User: What is the target?

Reply: It is the protein component of ribonuclease P from Moraxellaceae, or possibly one domain of it. The binder is an antibody Fv, numbered sequentially along each chain.

User: These are the starting sequences.

Target: MITDSNTSHPHTSHTYPKAHRLLTAKQFKRVFDMVQFKAHTTHLLAFVVCNDQEQARLGLAITKKKVPTAVARNRLKRRIRENFRLYHNLPAVDMVVIVKQSPNHVADVQLTAEIQLLLQKISKRSCLNVR

Binder: VH: EVQLVESGGGLIQPGGSLRLSCVVSGFTYIFNLISWIRQAPGKGLEWVSVIYGDGRTYYADSVKGRFTISRDSSQNTLYLQMNSLRAEDTAVYYCARIFLGFDAWGQGTLVTVSS VL: DIQMTQSPSPLSASVGDRVTITCQASQDIDEDLNWYQQKPGKAPKLLIHDANSLQAGVPSRFSGSGSGTDFTFTISSLQPEDIATYYCQQDYGHIATFGGGTKVEIK

Here is the predicted structure of the unmutated complex.
């Protein structure tokens, strides 16, 4: 996978770094146990907690019950990760995104718009306003 | 499946104290957000208190200063310490786990505050 | 704190009727609203979470809608086993609040 860095500082040529992902059950548990706010769109819900890192981190909890096929789940996961990676000015939060209603009937352009709306709602909320 | 069991209810006189326990068992992805919720006889549900994983606590105005929610160090038992009890605290007390709504409830324990 | 006003209370309907219960929040709570059913002598049971999402094992005749301040709970065709008291509950802040409840009875 190709790094997208062209800054004045050298960067390691790595894929989507672990610092941007919630990977462990403990990290997910922290988000749910310490939630500071939620953000809603038609099909998606995010649990959000402030972190002490320099960047936002994303976890996905997309269940077979809400999105039955592996193909649909993987499509949704890829779209969310792509939009998260490309979104500018996210605060230093951990977020876990879940599915409220199946987005199986939603066109790609509408799904992208919905994910961008979710991230916009998160970026407008401040950890200072919630504490 | 998450299971919650309350205990410690009973008959107490006004001004007295009582401590409720909520034992949490079963495997779950999330079980640290547990609230106390009460229901007076013939009345609706009233949220009482919650404790978060980072130790933050919140209380309904009706119990603030009199009730204290806490958790033991093993993290499987929650407590509600109820001091300066009043007749209007008479209720069935539930503990309930919130994740996507309060999706797991105990059976409740009855607290009766009467002279 | 956020107050939840629930109506009607009580409600009387016939089997097969469409039943509608409303809940109004004292401020914008986005979609952070849940619906519960409680039968006499039992703990409440979650039916709908986050305004419109049906909980597992809950019959499809139950539905919810709304956002902001105004929310609606619907039973599309009332069944005898649906006799219960129904509560809304906001989950927007750290202090939850319940509506006053709607007792649904069969006429």
């Amino acid at each position: 996978m190709i790094t997208d860095s062209n800054t004045s500082h050298p960067h390691t040529s790595h894929t989507y770094p672990k610092a941007h992902r919630l990977l462990t059950a403990k990290q997910f548990k922290r988000v749910f146990d310490m939630v500071q706010f939620k953000a809603h769109t038609t099909h998606l819900l995010a649990f959000v907690v402030c972190n002490d890192q320099e960047q936002a981190r994303l976890g996905l909890a997309i269940t077979k019950k809400k999105v039955p096929t592996a193909v649909a789940r993987n499509r949704l996961k890829r779209r969310i990760r792509e939009n998260f990676r490309l979104y500018h000015n996210l605060p230093a939060v951990d977020m876990v995104v879940i599915v409220k209603q199946s987005p199986n009937h939603v066109a790609d352009v509408q799904l992208t718009a919905e994910i961008q709306l979710l991230l916009q709602k998160i970026s407008k909320r401040s950890c200072l306003n919630v504490r | 499946e998450v299971q919650l069991v309350e205990s410690g209810g009973g008959l107490i006189q006004p001004g007295g104290s009582l401590r409720l326990s909520c034992v949490v068992s079963g495997f779950t992805y999330i079980f640290n957000l547990i609230s106390w919720i009460r229901q007076a006889p013939g009345k609706g549900l009233e949220w009482v208190s919650v404790i978060y994983g980072d130790g933050r606590t919140y209380y309904a105005d009706s119990v603030k200063g009199r009730f204290t929610i806490s958790r033991d160090s093993s993290q499987n038992t929650l407590y509600l310490q109820m001091n300066s009890l009043r007749a209007e605290d008479t209720a069935v007390y539930y503990c309930a786990r919130i994740f996507l709504g309060f999706d797991a409830w105990g059976q409740g324990t009855l607290v009766t505050v009467s002279s | 704190d956020i107050q939840m006003t629930q109506s009607p209370s009580p409600l009387s309907a016939s089997v097969g009727d469409r039943v509608t219960i409303t809940c109004q929040a004292s401020q914008d709570i986005d979609e952070d609203l849940n619906w519960y059913q409680q039968k006499p002598g039992k703990a409440p049971k979650l039916l709908i979470h986050d305004a419109n999402s049906l909980q597992a094992g809950v019959p499809s005749r139950f539905s919810g809608s709304g956002s902001g301040t105004d929310f609606t709970f619907t039973i599309s065709s009332l069944q005898p086993e649906d006799i219960a008291t129904y509560y809304c509950q906001q989950d927007y802040g750290h202090i939850a609040t319940f509506g006053g409840g709607t007792k649904v009875e069969i006429k």

Where is the site?

Reply: It spans the target's helical Phe32, Asp33 and Met34, the strand residues Lys38, His40, Leu45, Phe47 and Ile98, and nearby loops. The heavy chain covers Phe32 to Met34 and Phe47, while acidic light-chain residues face Lys38 and His40. All structures and binding effects here are predicted from modelled interfaces, not measured. Each step is compared with the reference, the best design so far.

User: Heavy-chain Tyr29, in CDR-H1, only grazes target Phe28 and Lys29. Does Tyr29 to Gln improve predicted binding?

Reply: No, it's roughly neutral, so the reference stays. The glutamine makes no steady target contact, and the ring was probably contributing little.

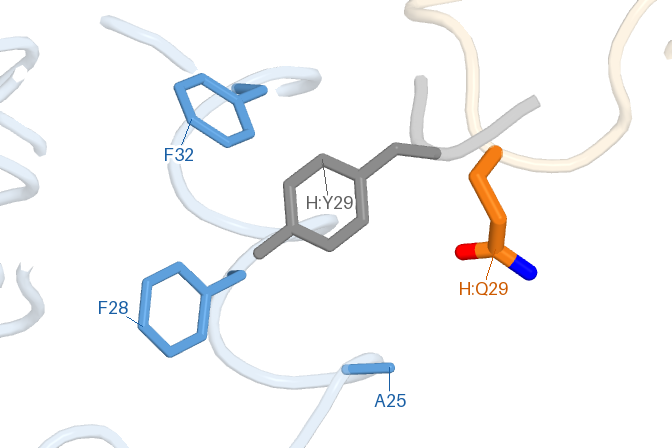
Heavy-chain Tyr29 to Gln is shown with target Ala25, Phe28 and Phe32, with the old side chain gray, the new one orange and target residues blue. Dashes in these pictures mark polar contacts in a single prediction; the description keeps to bonds found in a majority of the models.

User: Heavy-chain Leu33, also in CDR-H1, rests against target Asp33. If we swap in Leu33 to Arg, does the binder hold on any differently?

Reply: Yes, it is predicted to hold on better, and this becomes the reference. The arginine touches target Val35 as well as Asp33, although heavy-chain Ile30 loses its packing against target Phe32. Longer reach and a positive charge near an aspartate may both help, but no salt bridge appears.

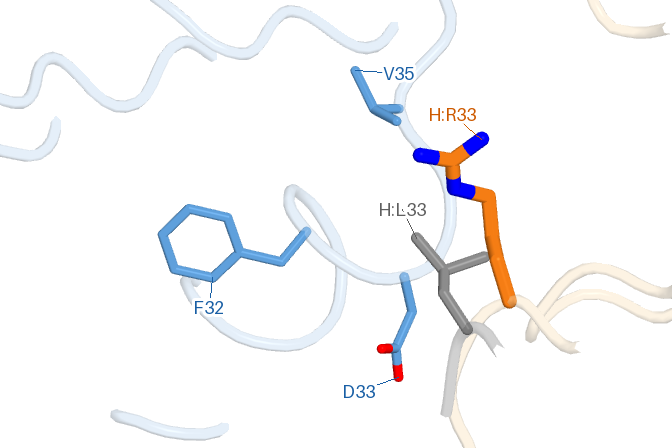
Heavy-chain Leu33 to Arg is shown with target Phe32, Asp33 and Val35.

User: Light-chain Asp30, in CDR-L1, lies against target His40, and light-chain Tyr92, in CDR-L3, brushes target Arg125. Does Asp30 to Pro with Tyr92 to Thr strengthen binding?

Reply: No, predicted binding gets weaker, and neither change is kept. The proline has no steady target contact, and the threonine just skims target Gln36. Losing the His40 contact is a plausible cause, but the two effects can't be separated.

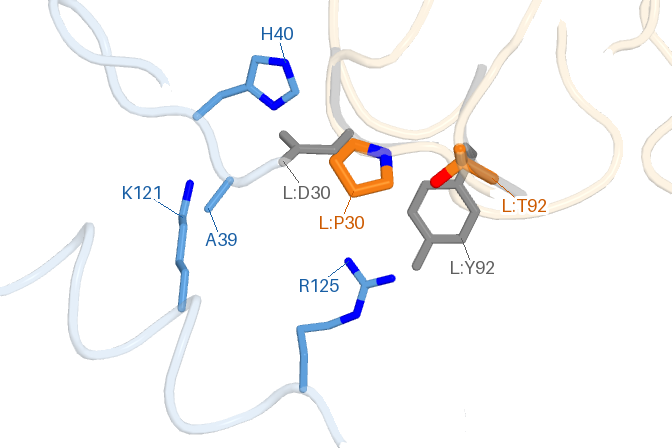
Light-chain Asp30 to Pro and Tyr92 to Thr are shown with target Ala39, His40, Lys121 and Arg125.

User: Heavy-chain Tyr52, in CDR-H2, packs against target Met34. Does Tyr52 to Phe, together with light-chain Tyr92 to Phe beside target Arg125, improve binding?

Reply: No, the prediction is roughly neutral, and the reference stands. Both rings keep their contacts, which suggests that neither hydroxyl does much here.

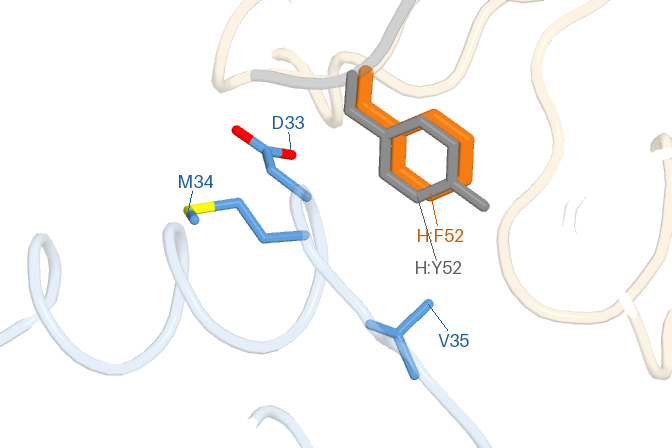
Heavy-chain Tyr52 to Phe is shown with target Asp33, Met34 and Val35.

User: Heavy-chain Leu100, in CDR-H3, sits against target Phe47 and Ile98. If we swap in Leu100 to Phe, plus light-chain Asp30 to Leu at target His40, does the hold differ?

Reply: Yes, the predicted hold is far worse, and both changes are dropped. The variant has no reliable modelled placement, so its contacts can't be read. The larger ring might crowd the hydrophobic patch, or the leucine might suit His40 poorly.

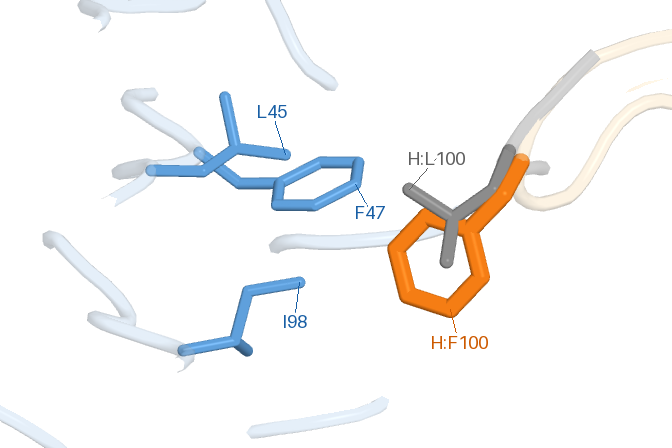
Heavy-chain Leu100 to Phe, laid onto the earlier design's pose, is shown with target Leu45, Phe47 and Ile98.

User: Light-chain Glu31, in CDR-L1, touches target His40 and forms a salt bridge with target Lys100. Does Glu31 to Asp, with heavy-chain Tyr52 to Phe at target Met34, strengthen binding?

Reply: No, predicted binding gets much weaker, so the reference stays. The aspartate hydrogen-bonds to His40 and pairs with target Lys121 instead of Lys100, while light-chain Asp30 loses His40. The phenylalanine shifts to target Val35. Since that change was tolerated in an earlier pair, suspicion falls on the aspartate pulling the interface out of position, though it isn't tested alone.

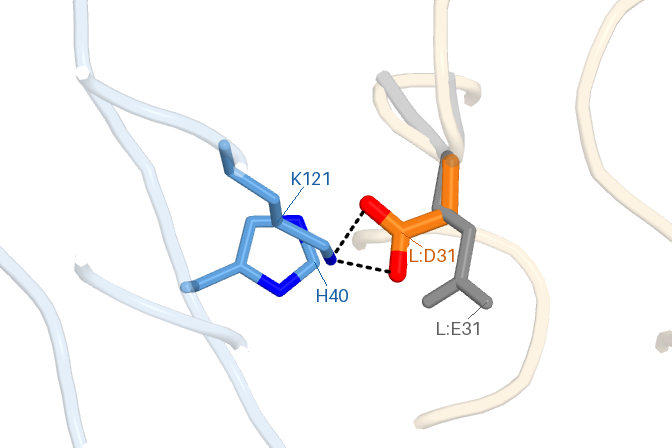
Light-chain Glu31 to Asp is shown with target His40 and Lys121, with the old binder laid onto the new pose.

User: What about light-chain Tyr92 to Phe alone, where the tyrosine brushes target Arg125? Does it improve binding?

Reply: No, it's predicted to be roughly neutral and isn't kept. The phenylalanine brushes Arg125 just as lightly, so the hydroxyl seems dispensable.

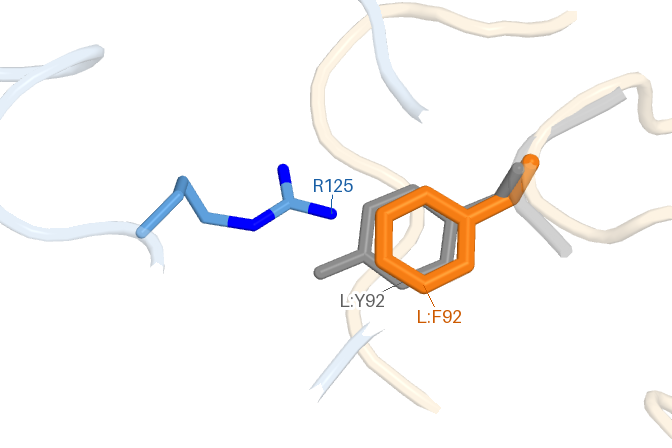
Light-chain Tyr92 to Phe is shown with target Arg125.

User: Light-chain His94, in CDR-L3, has no steady target contact. If we swap in His94 to Thr, does the binder hold on any differently?

Reply: Not really; the prediction is the same as before, and so is the reference. The threonine makes no lasting contact either, which probably explains the indifference. Heavy-chain Ile30 regains target Phe32, without evident benefit.

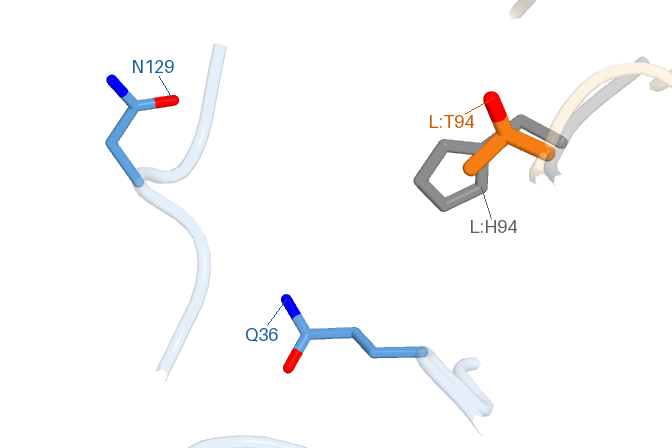
Light-chain His94 to Thr is shown with target Gln36 and Asn129.

User: Back to light-chain Glu31, with its target His40 contact and Lys100 salt bridge. Does Glu31 to Gly strengthen binding?

Reply: Yes, it strengthens predicted binding and becomes the reference. The glycine hardly touches His40, and the salt bridge is gone, but its neighbours gain. Light-chain Asp30 hydrogen-bonds to the His40 backbone, light-chain Asp32 packs against His40, and light-chain Asp50 meets target Leu45. Heavy-chain Leu100 does lose target Ile98. Removing the side chain may let this crowded, acidic loop settle closer, which an aspartate would not allow.

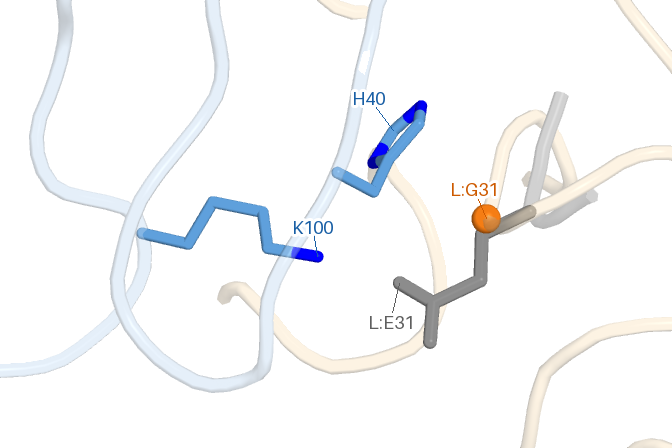
Light-chain Glu31 to Gly is shown with target His40 and Lys100.

User: Heavy-chain Leu100 now rests on target Phe47. Does Leu100 to Trp improve binding?

Reply: No, it makes predicted binding far worse and is discarded. The tryptophan reaches both Phe47 and Ile98, but light-chain Asp50 loses target Leu45, and light-chain Asn52 loses its hydrogen bonds with target Thr42 and Gln101. The bulky ring probably props the light chain away. That fits the earlier phenylalanine variant too, although it carried another change.

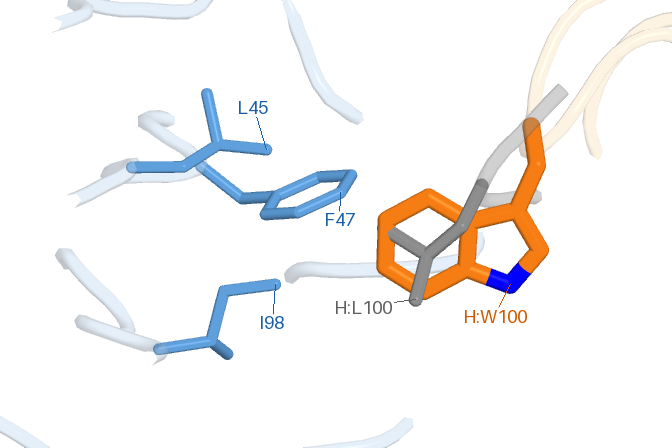
Heavy-chain Leu100 to Trp is shown with target Leu45, Phe47 and Ile98.

User: Light-chain Ser53, in CDR-L2, hydrogen-bonds to target Lys66 and the backbone of target Lys100, and also packs against Lys100. If we swap in Ser53 to Met, does the hold differ?

Reply: Yes, it loses hold in the prediction, so the serine stays. Methionine keeps the packing but neither hydrogen bond. Elsewhere, heavy-chain Gly53 loses its backbone bond to target Asp33, heavy-chain Phe99 leaves target Phe47, and light-chain Asp32 stops packing against target His40. The small hydroxyl seems to help seat the whole binder.

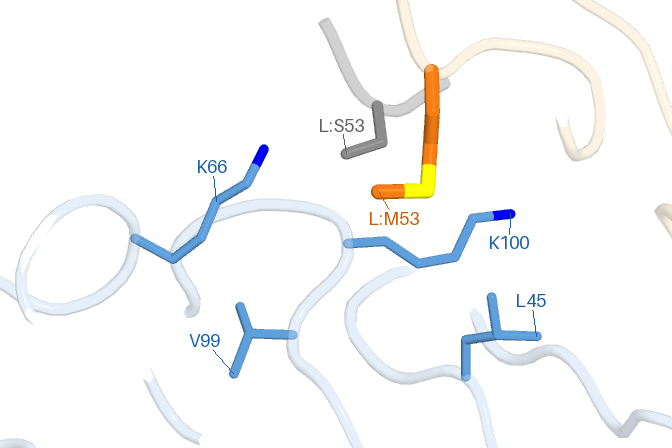
Light-chain Ser53 to Met is shown with target Leu45, Lys66, Val99 and Lys100.

User: Light-chain Asp32, in CDR-L1, forms a salt bridge with target Lys38, and both hydrogen-bonds to and leans on target His40. Does Asp32 to Tyr strengthen binding?

Reply: No, predicted binding gets much weaker, and the reference is unchanged. No trustworthy binding arrangement emerges, so the reason is uncertain. A large ring may simply not fit beside Lys38 and His40.

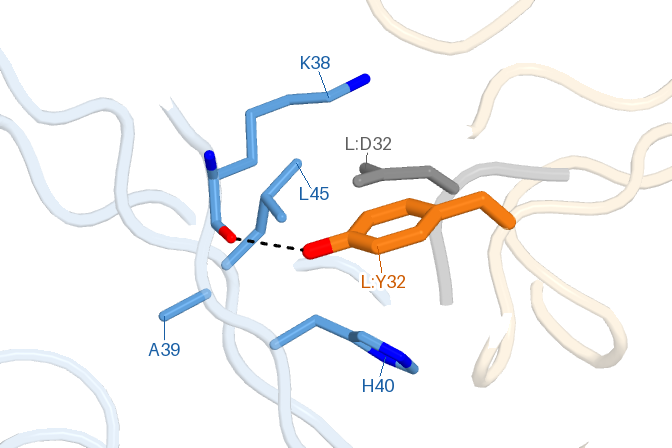
Light-chain Asp32 to Tyr is shown with target Lys38, Ala39, His40 and Leu45.

User: Heavy-chain Phe31, in CDR-H1, lies against target Asp33 and hydrogen-bonds to it through its own backbone. Does Phe31 to Thr, with light-chain Asp32 to Ser at target Lys38 and His40, improve binding?

Reply: Yes, predicted binding improves, and the pair enters the reference. The threonine hydrogen-bonds to Asp33 and the backbone of target Phe32, and packs against Phe32. The serine only grazes Lys38 and His40, but light-chain Asp30, Gly31 and Asp50 each gain a hydrogen bond to His40. Threonine may suit the polar helix surface, while serine may leave room that tyrosine would not. Neither can be credited alone, but the salt bridge from light-chain position 32 appears dispensable in this combination.

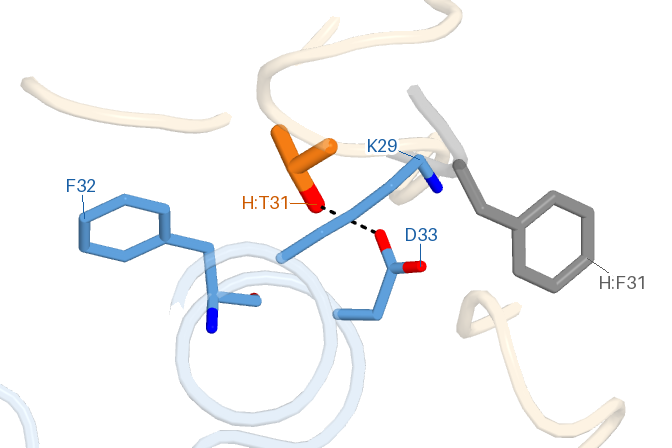
Heavy-chain Phe31 to Thr is shown with target Lys29, Phe32 and Asp33, with the old binder laid onto the new pose.

User: Heavy-chain Tyr29 just skims target Lys29. If we swap in Tyr29 to Arg, does the binder hold on any differently?

Reply: Not really; the predicted hold is the same as before, and the tyrosine stays. The arginine also only skims Lys29. As with glutamine, the position seems too peripheral to matter much.

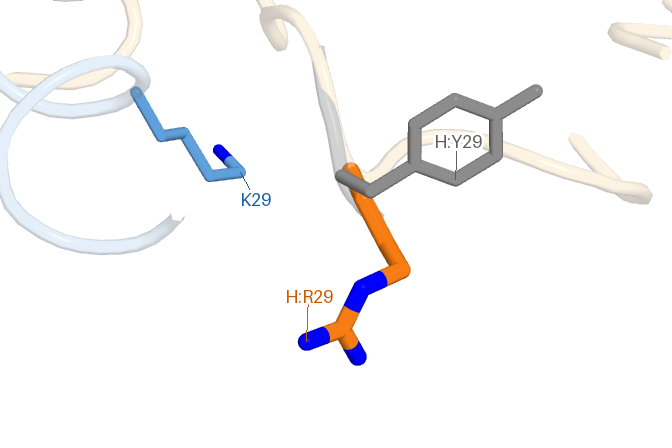
Heavy-chain Tyr29 to Arg is shown with target Lys29.

User: Heavy-chain Ile30, in CDR-H1, lightly touches target Lys29, Phe32 and Asp33. Does Ile30 to Val strengthen binding?

Reply: No, predicted binding stays about the same, and the change isn't kept. Valine packs against Phe32, but that contact has come and gone before without evidently deciding an outcome.

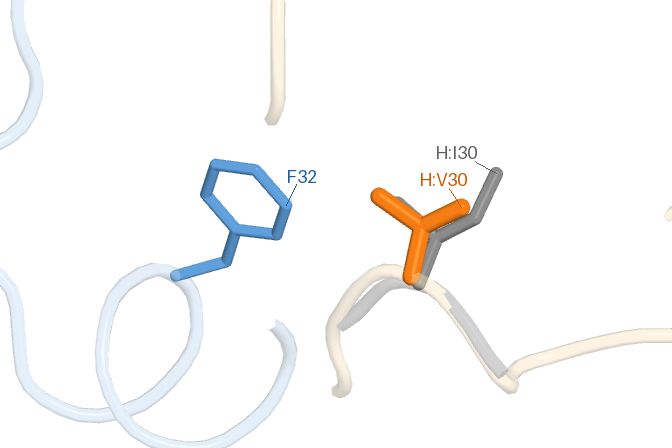
Heavy-chain Ile30 to Val is shown with target Phe32.

User: Which design is best overall?

Reply: The one carrying heavy-chain Phe31 to Thr and Leu33 to Arg, with light-chain Glu31 to Gly and Asp32 to Ser. It is predicted to bind far better than the start, and its interface is modelled with confidence.

Its sequences are: VH: EVQLVESGGGLIQPGGSLRLSCVVSGFTYITNRISWIRQAPGKGLEWVSVIYGDGRTYYADSVKGRFTISRDSSQNTLYLQMNSLRAEDTAVYYCARIFLGFDAWGQGTLVTVSS VL: DIQMTQSPSPLSASVGDRVTITCQASQDIDGSLNWYQQKPGKAPKLLIHDANSLQAGVPSRFSGSGSGTDFTFTISSLQPEDIATYYCQQDYGHIATFGGGTKVEIK

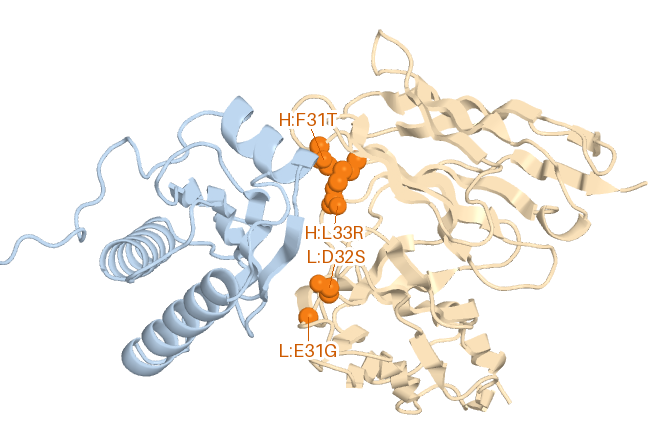
The whole final complex is shown with the target pale blue, the binder pale orange and the side chains that differ from the start as orange spheres.

User: So what does this target want from a binder?

Reply: Along target Phe32 to Val35, the predictions favor hydrogen bonding backed by packing. Heavy-chain Thr31, Asn32, Arg33, Gly53 and Arg56 supply the bonds, and the ring of heavy-chain Tyr52 covers Met34 and Val35. Target Phe47 takes hydrophobic contact from heavy-chain Phe99 and Leu100, with leucine favored over a large aromatic at position 100.

Around target Lys38 and His40, they favor selectively placed acids with small neighbours. Light-chain Asp50 and Asp91 pair with Lys38, light-chain Asp30 engages His40 and Lys121, and light-chain Gly31 and Ser32 seem to leave room for a close approach. Light-chain Asn52 and Ser53 add compact polar contacts with the target loops carrying Thr42, Lys66, Lys100 and Gln101.

They argue against bulk at heavy-chain 100 and light-chain 32, and against methionine replacing the hydroxyl at light-chain 53. Less certainly, they disfavor proline or leucine at light-chain 30 and aspartate at light-chain 31. The changes tried at heavy-chain 29 and 30 and light-chain 94 make little predicted difference.